# Nanobody changes at the interface with Escherichia coli heat shock protein HslJ

Target, HslJ: MKKVAAFVALSLLMAGCVSNDKIAVTPEQLQHHRFVLESVNGKPVTSDKNPPEISFGEKMMISGSMCNRFSGEGKLSNGELTAKGLAMTRMMCANPQLNELDNTISEMLKEGAQVDLTANQLTLATAKQTLTYKLADLMN

Starting nanobody, numbered sequentially along the chain: QLQLVESGGGLVQAGGSMRLSCAASGTATIIIMGWHRQAPGKQRELVAKIDGTSTYYDDSVKGRFTISRDNTKNTVYLQMNSLKVEDTAVYYCAAKAYGEIVRFYWGQGTQVTVSS

Backbone model:
Amino acid sequence: MKKVAAFVALSLLMAGCVSNDKIAVTPEQLQHHRFVLESVNGKPVTSDKNPPEISFGEKMMISGSMCNRFSGEGKLSNGELTAKGLAMTRMMCANPQLNELDNTISEMLKEGAQVDLTANQLTLATAKQTLTYKLADLMN
Amino acid sequence: QLQLVESGGGLVQAGGSMRLSCAASGTATIIIMGWHRQAPGKQRELVAKIDGTSTYYDDSVKGRFTISRDNTKNTVYLQMNSLKVEDTAVYYCAAKAYGEIVRFYWGQGTQVTVSS
């Protein structure tokens, strides 16, 4: 009578992802630039006078605005930007999106946001939120 | 944390009056309280806010609506007089408050319906 041959399937190991050559953003690339918020999760921000913004100064000092102006000490490490305890002004804006963005920026920077920078675009991203900024043209 | 609970909404005839209340509870220190509204198919808009003794009103409600606050109860009120059909909306209590950080808070909303 015929034997049932056990067939050993050779499992192919899936190659791991190719390593990423991306260079982490440095403090020098961010400092002394102003970035104006363009979109939240891919949806354009509507602003006609004082668009939300973020800038970075000496020692990665963060300043900017959504509804309120904010500031705090930033830390940039391995492409992650954090800022514990942003100080904010205490206004309530008529535009509800701006009020909610005060919460968003505080939470993102407390949690830690991944930073991506191209020639004229800054992206701050967490699992929940993505903020896309445009480098402001200071010659306007 | 802060929780905001609205009450006082309902149905009212045009020309009538209604008073909304919003009770705040939690550990955060309240800075500003206010009311927003969202009519069907429209964006949510600020109606009134109060910061200490300073008040703000949207032009569409000036002279008809009055915001007030009882700091001993952490409660804000919106007195709505001379109501119009276009005042029909969900009214949301809102606050700016701080604990460890400054945050913005919404209530769940209360429906106000003004019938002609």

All structures and binding outcomes were computed rather than measured.

## CDR2 and the contacts around target Met88 and Met92

The binder change p.Tyr57Leu made predicted binding essentially no different. Neither the aromatic nor the aliphatic side chain at this CDR2 position gave a reliably placed complex, so contacts could not be compared. The starting nanobody remained the template, the best design so far and the basis of each new mutant.

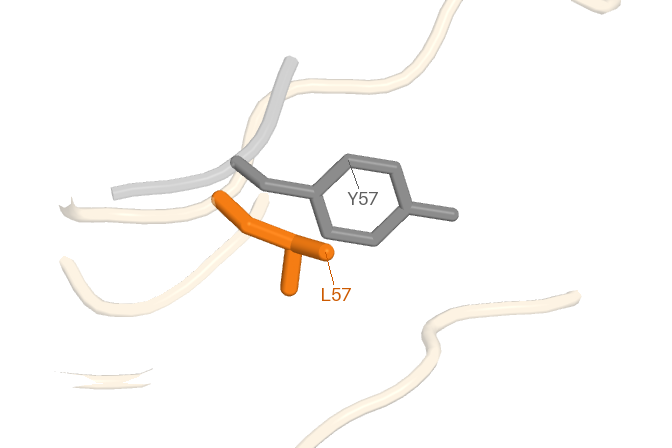
Binder change p.Tyr57Leu, with the old side chain gray and the new one orange; target residues, blue in close-ups, were too distant to draw. Dashes in these pictures mark polar contacts in a single prediction; the text goes by what most predictions agree on, which may be fewer bonds.

The binder was changed by p.Val102Ile, and a slight predicted enhancement followed. The complex now had a credible pose, with this CDR3 residue against target Met88. The extra carbon may have helped it reach the nonpolar methionine. This mutant became the template.

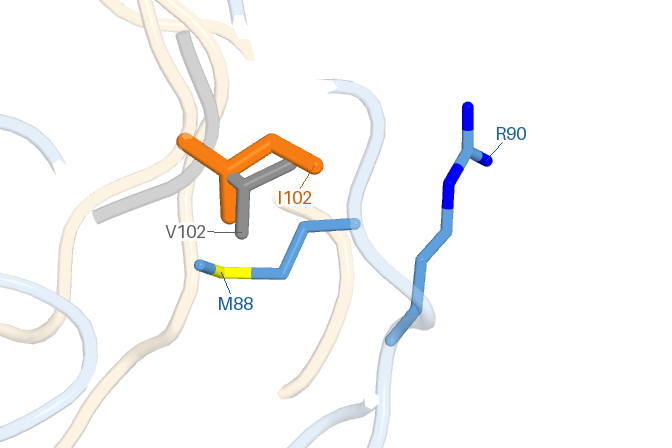
Binder change p.Val102Ile with target Met88 and Arg90.

For p.Ala95Trp, the prediction was greatly weakened binding relative to the template. In CDR3, Ala95 had only grazed target Met92, and with tryptophan the binder could no longer be placed reliably. The bulky indole probably did not fit, and alanine was kept.

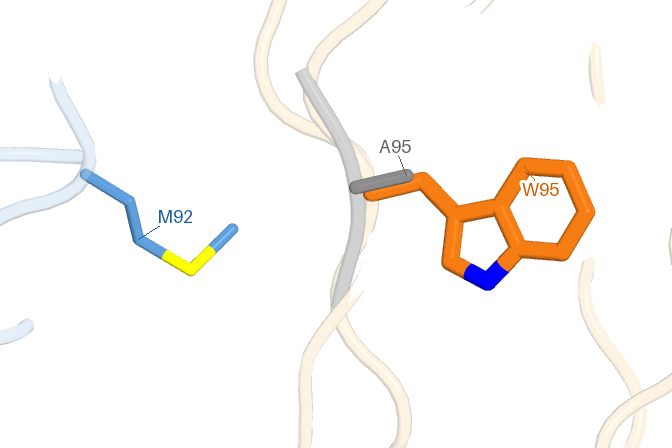
Binder change p.Ala95Trp with target Met92.

Compared with the template, p.Ile32Val produced slightly looser modelled binding. Ile32 of CDR1 had rested on target Met92, whereas the valine mutant's pose was uncertain. Shortening the side chain may have loosened that hydrophobic contact, and isoleucine stayed.

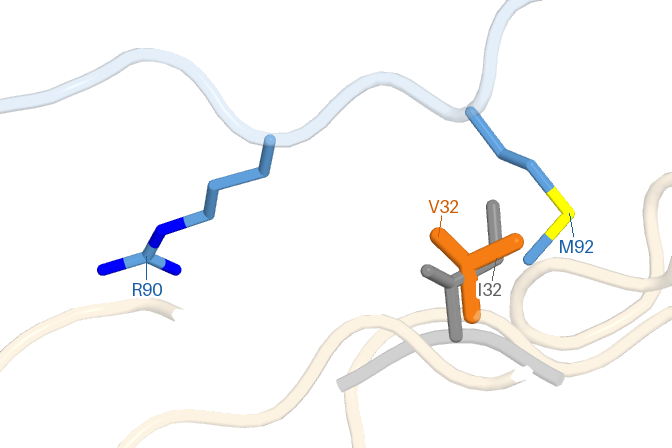
Binder change p.Ile32Val with target Arg90 and Met92.

## The early part of CDR3

With p.Ala97Gly introduced, the predicted affinity rose. Neither residue touched the target consistently, so contacts did not explain the gain. Glycine permits backbone angles unfavorable to alanine and may have let the loop settle better. The change was carried forward.

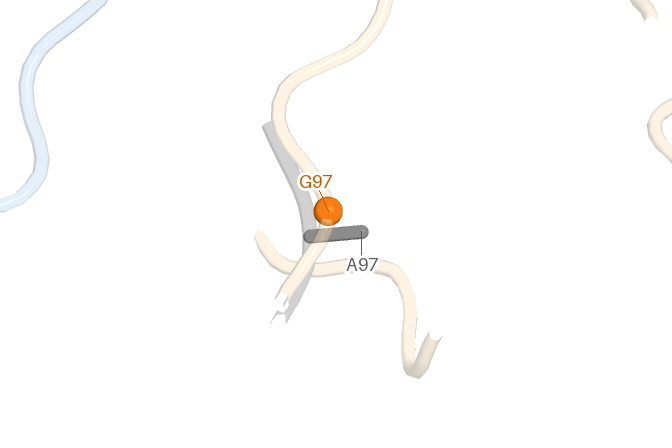
Binder change p.Ala97Gly, with no target residue near enough to draw.

Carrying p.Lys96Val, the binder was greatly improved over the template in predicted binding. Binder Lys96 had formed a salt bridge with target Asp102, while valine lay against target Met92. Elsewhere, binder Ile102 gained contact with target Arg90, and binder Glu100 lost its salt bridge to target Lys110. Covering the methionine with a compact hydrophobic group was probably worth more than these ion pairs, which compete with water. This mutant became the template.

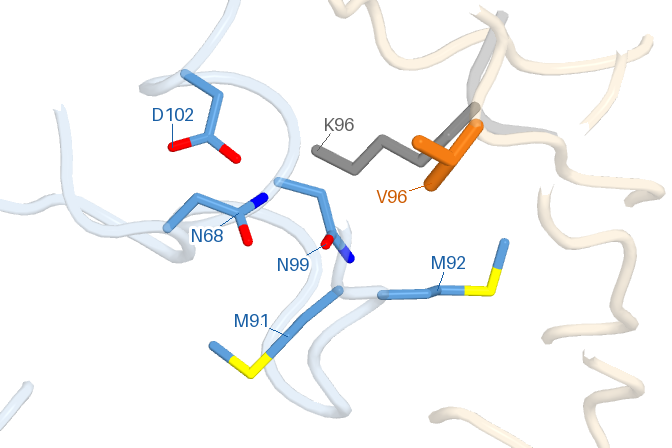
Binder change p.Lys96Val with target Asn68, Met91, Met92, Asn99 and Asp102.

## The periphery in CDR1 and CDR2

The change p.Ile30Val made predicted binding slightly stronger. This CDR1 position had no persistent target contact before or after it lost a carbon, leaving the small gain unexplained. Valine was adopted into the template.

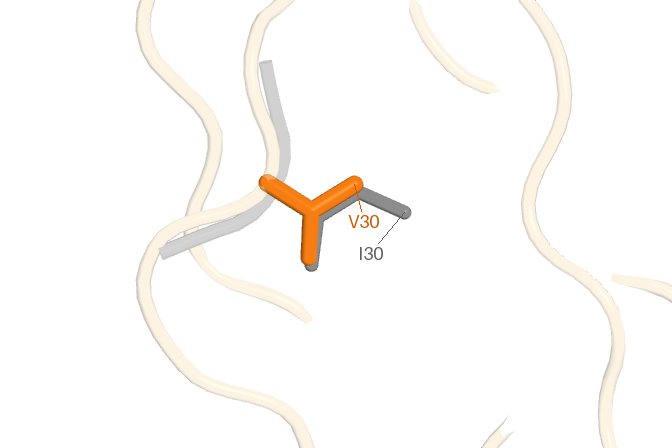
Binder change p.Ile30Val, with no target residue near enough to draw.

The binder was changed by p.Asp51Glu, with no net effect on computed binding. Neither acidic side chain in CDR2 engaged the target steadily. Binder Trp106 gained packing against target Glu100, while binder Ile101 parted from target Gly85. The template was retained.

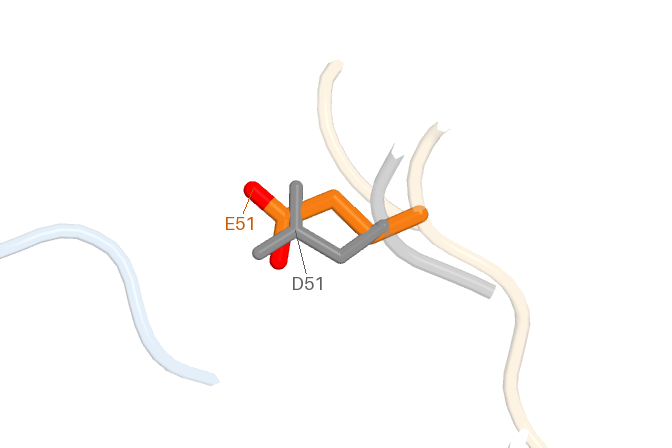
Binder change p.Asp51Glu, with the target too distant to draw.

## CDR3 along target Met88 to Met92

For p.Ile102Val, the prediction was much weaker binding than the template's, and isoleucine was kept. Both side chains touched target Met88 and Arg90. In the mutant, binder Tyr98 also met that arginine, and binder Ile101 left target Gly85. These shifts hardly explained the size of the loss, although isoleucine may have filled the space more snugly. The reversal cost far more than the original change had gained, suggesting that this position mattered more after the intervening changes.

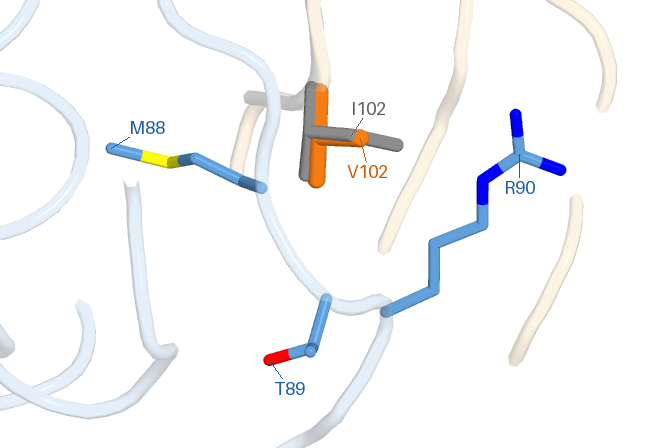
Binder change p.Ile102Val with target Met88, Thr89 and Arg90.

Compared with the template, p.Ala95Tyr produced looser predicted binding and was not kept. Tyrosine, like alanine, only brushed target Met92. In the framework, His36 gained contact with target Pro96, and Leu46 gained contact with target Met92 and a backbone hydrogen bond to target Ala94. However, binder Ala94, Ile101 and Ile102 lost contact with target Met92, Gly85 and Arg90, respectively. Together with the tryptophan result, this suggested that a large ring here disturbed the seating of CDR3.

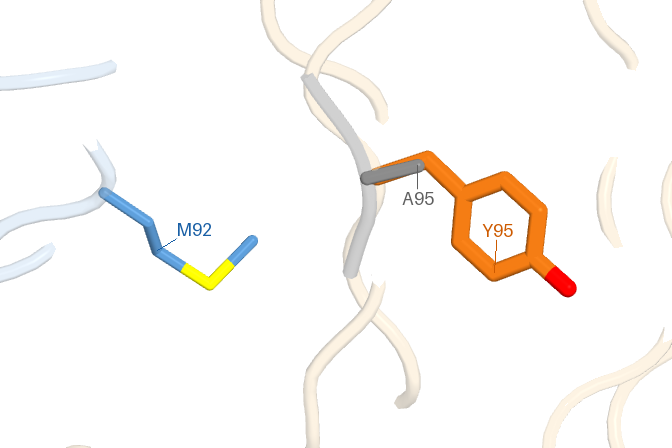
Binder change p.Ala95Tyr with target Met92.

## The end of CDR3 and the target helix

With p.Phe104Gln introduced, the modelled affinity fell sharply. Binder Phe104 had lain against target Met92 and Asn99, with a backbone hydrogen bond to target Asn103. The mutant had no dependable pose, perhaps because a flexible polar amide could not replace the flat ring. Phenylalanine stayed.

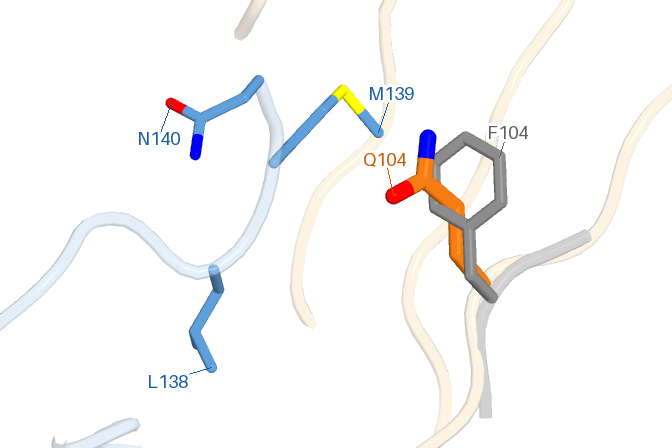
Binder change p.Phe104Gln, with the old binder overlaid on the new pose and target Leu138, Met139 and Asn140 drawn.

Carrying p.Phe104Thr, the binder was severely impaired in predicted binding, and the template stood. Threonine kept the backbone bond to target Asn103 and both touched and hydrogen-bonded to target Asn99, but it did not reach target Met92. Framework His36 and Leu46 gained the same contacts as with p.Ala95Tyr, while binder Ile101 and Ile102 lost target Gly85 and Met88, respectively. The added contacts apparently could not compensate for the missing ring.

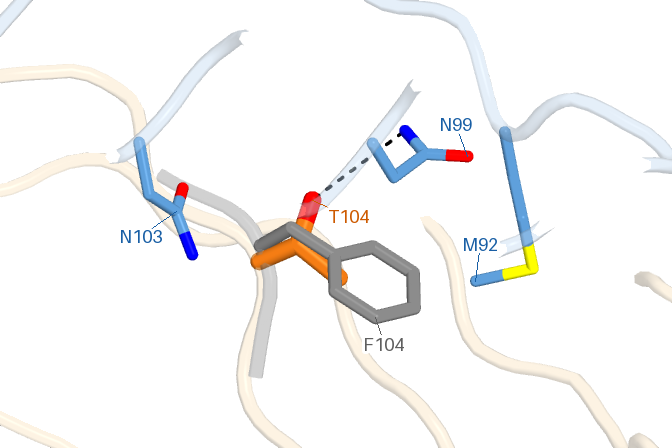
Binder change p.Phe104Thr with target Met92, Asn99 and Asn103.

## CDR2 beside target Met92

The change p.Lys49Val made predicted binding weaker and was dropped. Binder Lys49 had both leaned on target Met92 and hydrogen-bonded to its backbone. Valine preserved only the packing, suggesting that the lysine's amino group mattered. Binder Ile101 also lost target Gly85, though the same loss had accompanied the neutral p.Asp51Glu.

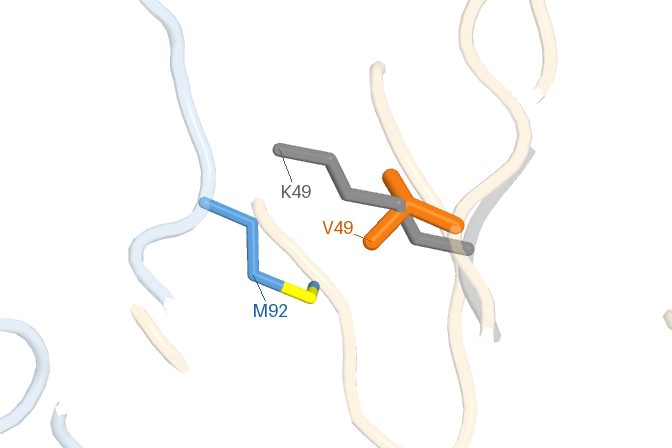
Binder change p.Lys49Val with target Met92.

The binder was changed by p.Lys49Met, and a large predicted impairment followed. Methionine approached lysine in length and still touched target Met92, but could not donate the hydrogen bond. Framework His36, Leu46 and Trp106 gained contacts, while binder Ala94, Ile101 and Ile102 lost target Met92, Gly85 and Met88, respectively. Length alone seemed insufficient, and lysine was retained.

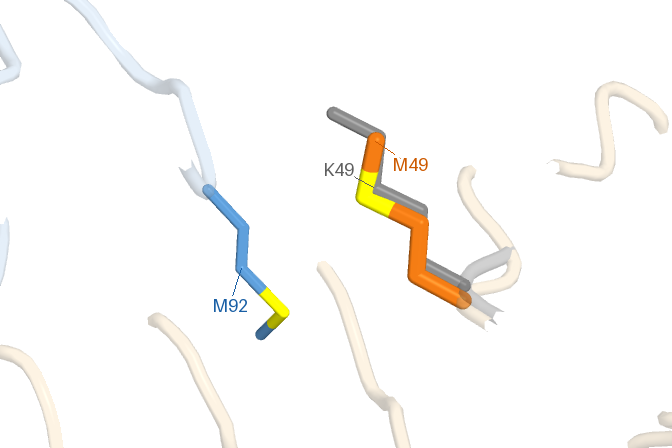
Binder change p.Lys49Met with target Met92.

For p.Lys49Phe, the prediction was greatly weakened binding, leaving the template unchanged. Lysine's contacts with target Met92 gave way to an uncertain pose. All three replacements lacked a side-chain hydrogen-bond donor, a plausible shared cause, and the rigid ring may also have crowded the site.

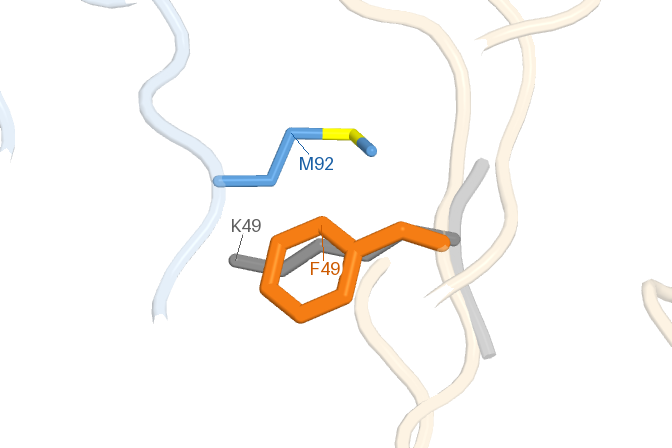
Binder change p.Lys49Phe with target Met92.

## The helical face at target Asn99 to Asn103

Compared with the template, p.Phe104His produced roughly equivalent predicted binding. Histidine lost phenylalanine's contact with target Met92 but kept the packing on target Asn99 and the backbone bond to target Asn103. It also lay against target Asp102 and Asn103 and hydrogen-bonded to the aspartate. Elsewhere, binder Arg103 lost packing with target Asn103, and binder Trp106 lost its hydrogen bond to target Glu100. Set beside glutamine and threonine, histidine suggested that a flat aromatic ring mattered more here than hydrophobicity itself. The template kept phenylalanine.

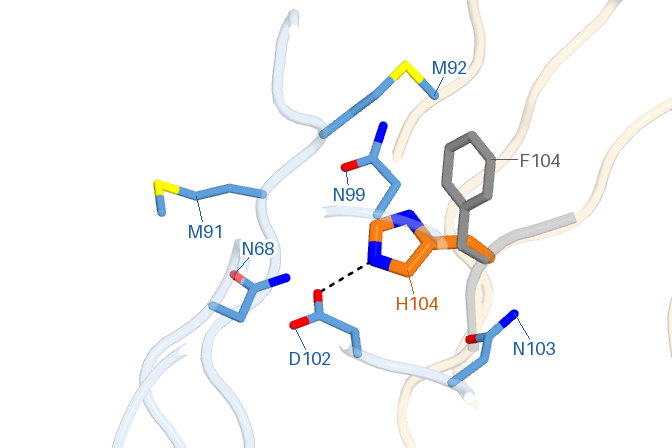
Binder change p.Phe104His with target Asn68, Met91, Met92, Asn99, Asp102 and Asn103.

## The whole interface

The best design was p.Ile30Val/p.Lys96Val/p.Ala97Gly/p.Val102Ile. It had a confidently modelled interface and was predicted to bind far better than the starting nanobody.

Final sequence: QLQLVESGGGLVQAGGSMRLSCAASGTATVIIMGWHRQAPGKQRELVAKIDGTSTYYDDSVKGRFTISRDNTKNTVYLQMNSLKVEDTAVYYCAAVGYGEIIRFYWGQGTQVTVSS

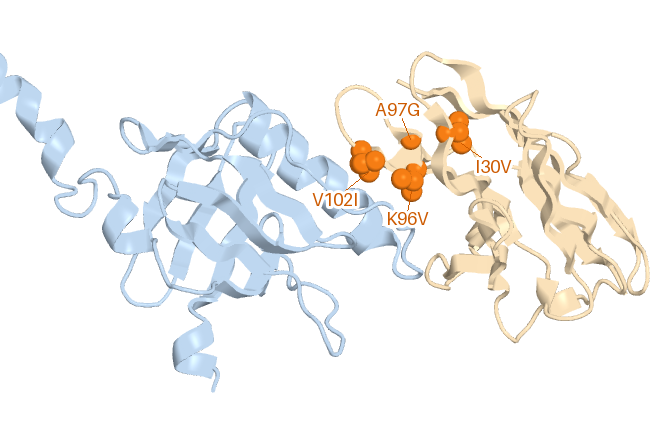
The final complex, with the target pale blue, the binder pale orange and side chains differing from the start as orange spheres.

The predictions favored nonpolar cover for the target's methionine-rich loop. Binder Ile32, His36, Lys49, Ala94, Val96 and Phe104 surrounded target Met92, while binder Ile102 spanned target Met88 and Arg90. Along the helical face, binder Arg103 formed a salt bridge with target Glu107, and framework Trp106 met target Pro96 and Glu100, although neither binder position was varied.

The preferred binder residues were valine over lysine at 96, isoleucine over valine at 102 and marginally at 32, a hydrogen-bonding lysine at 49, and an aromatic ring at 104. Away from direct contact, glycine at 97 and, slightly, valine at 30 were favored. The predictions argued against bulky rings at 95, nonpolar replacements at 49, nonaromatic polar residues at 104, and changes that gained framework contacts at the expense of CDR3 packing.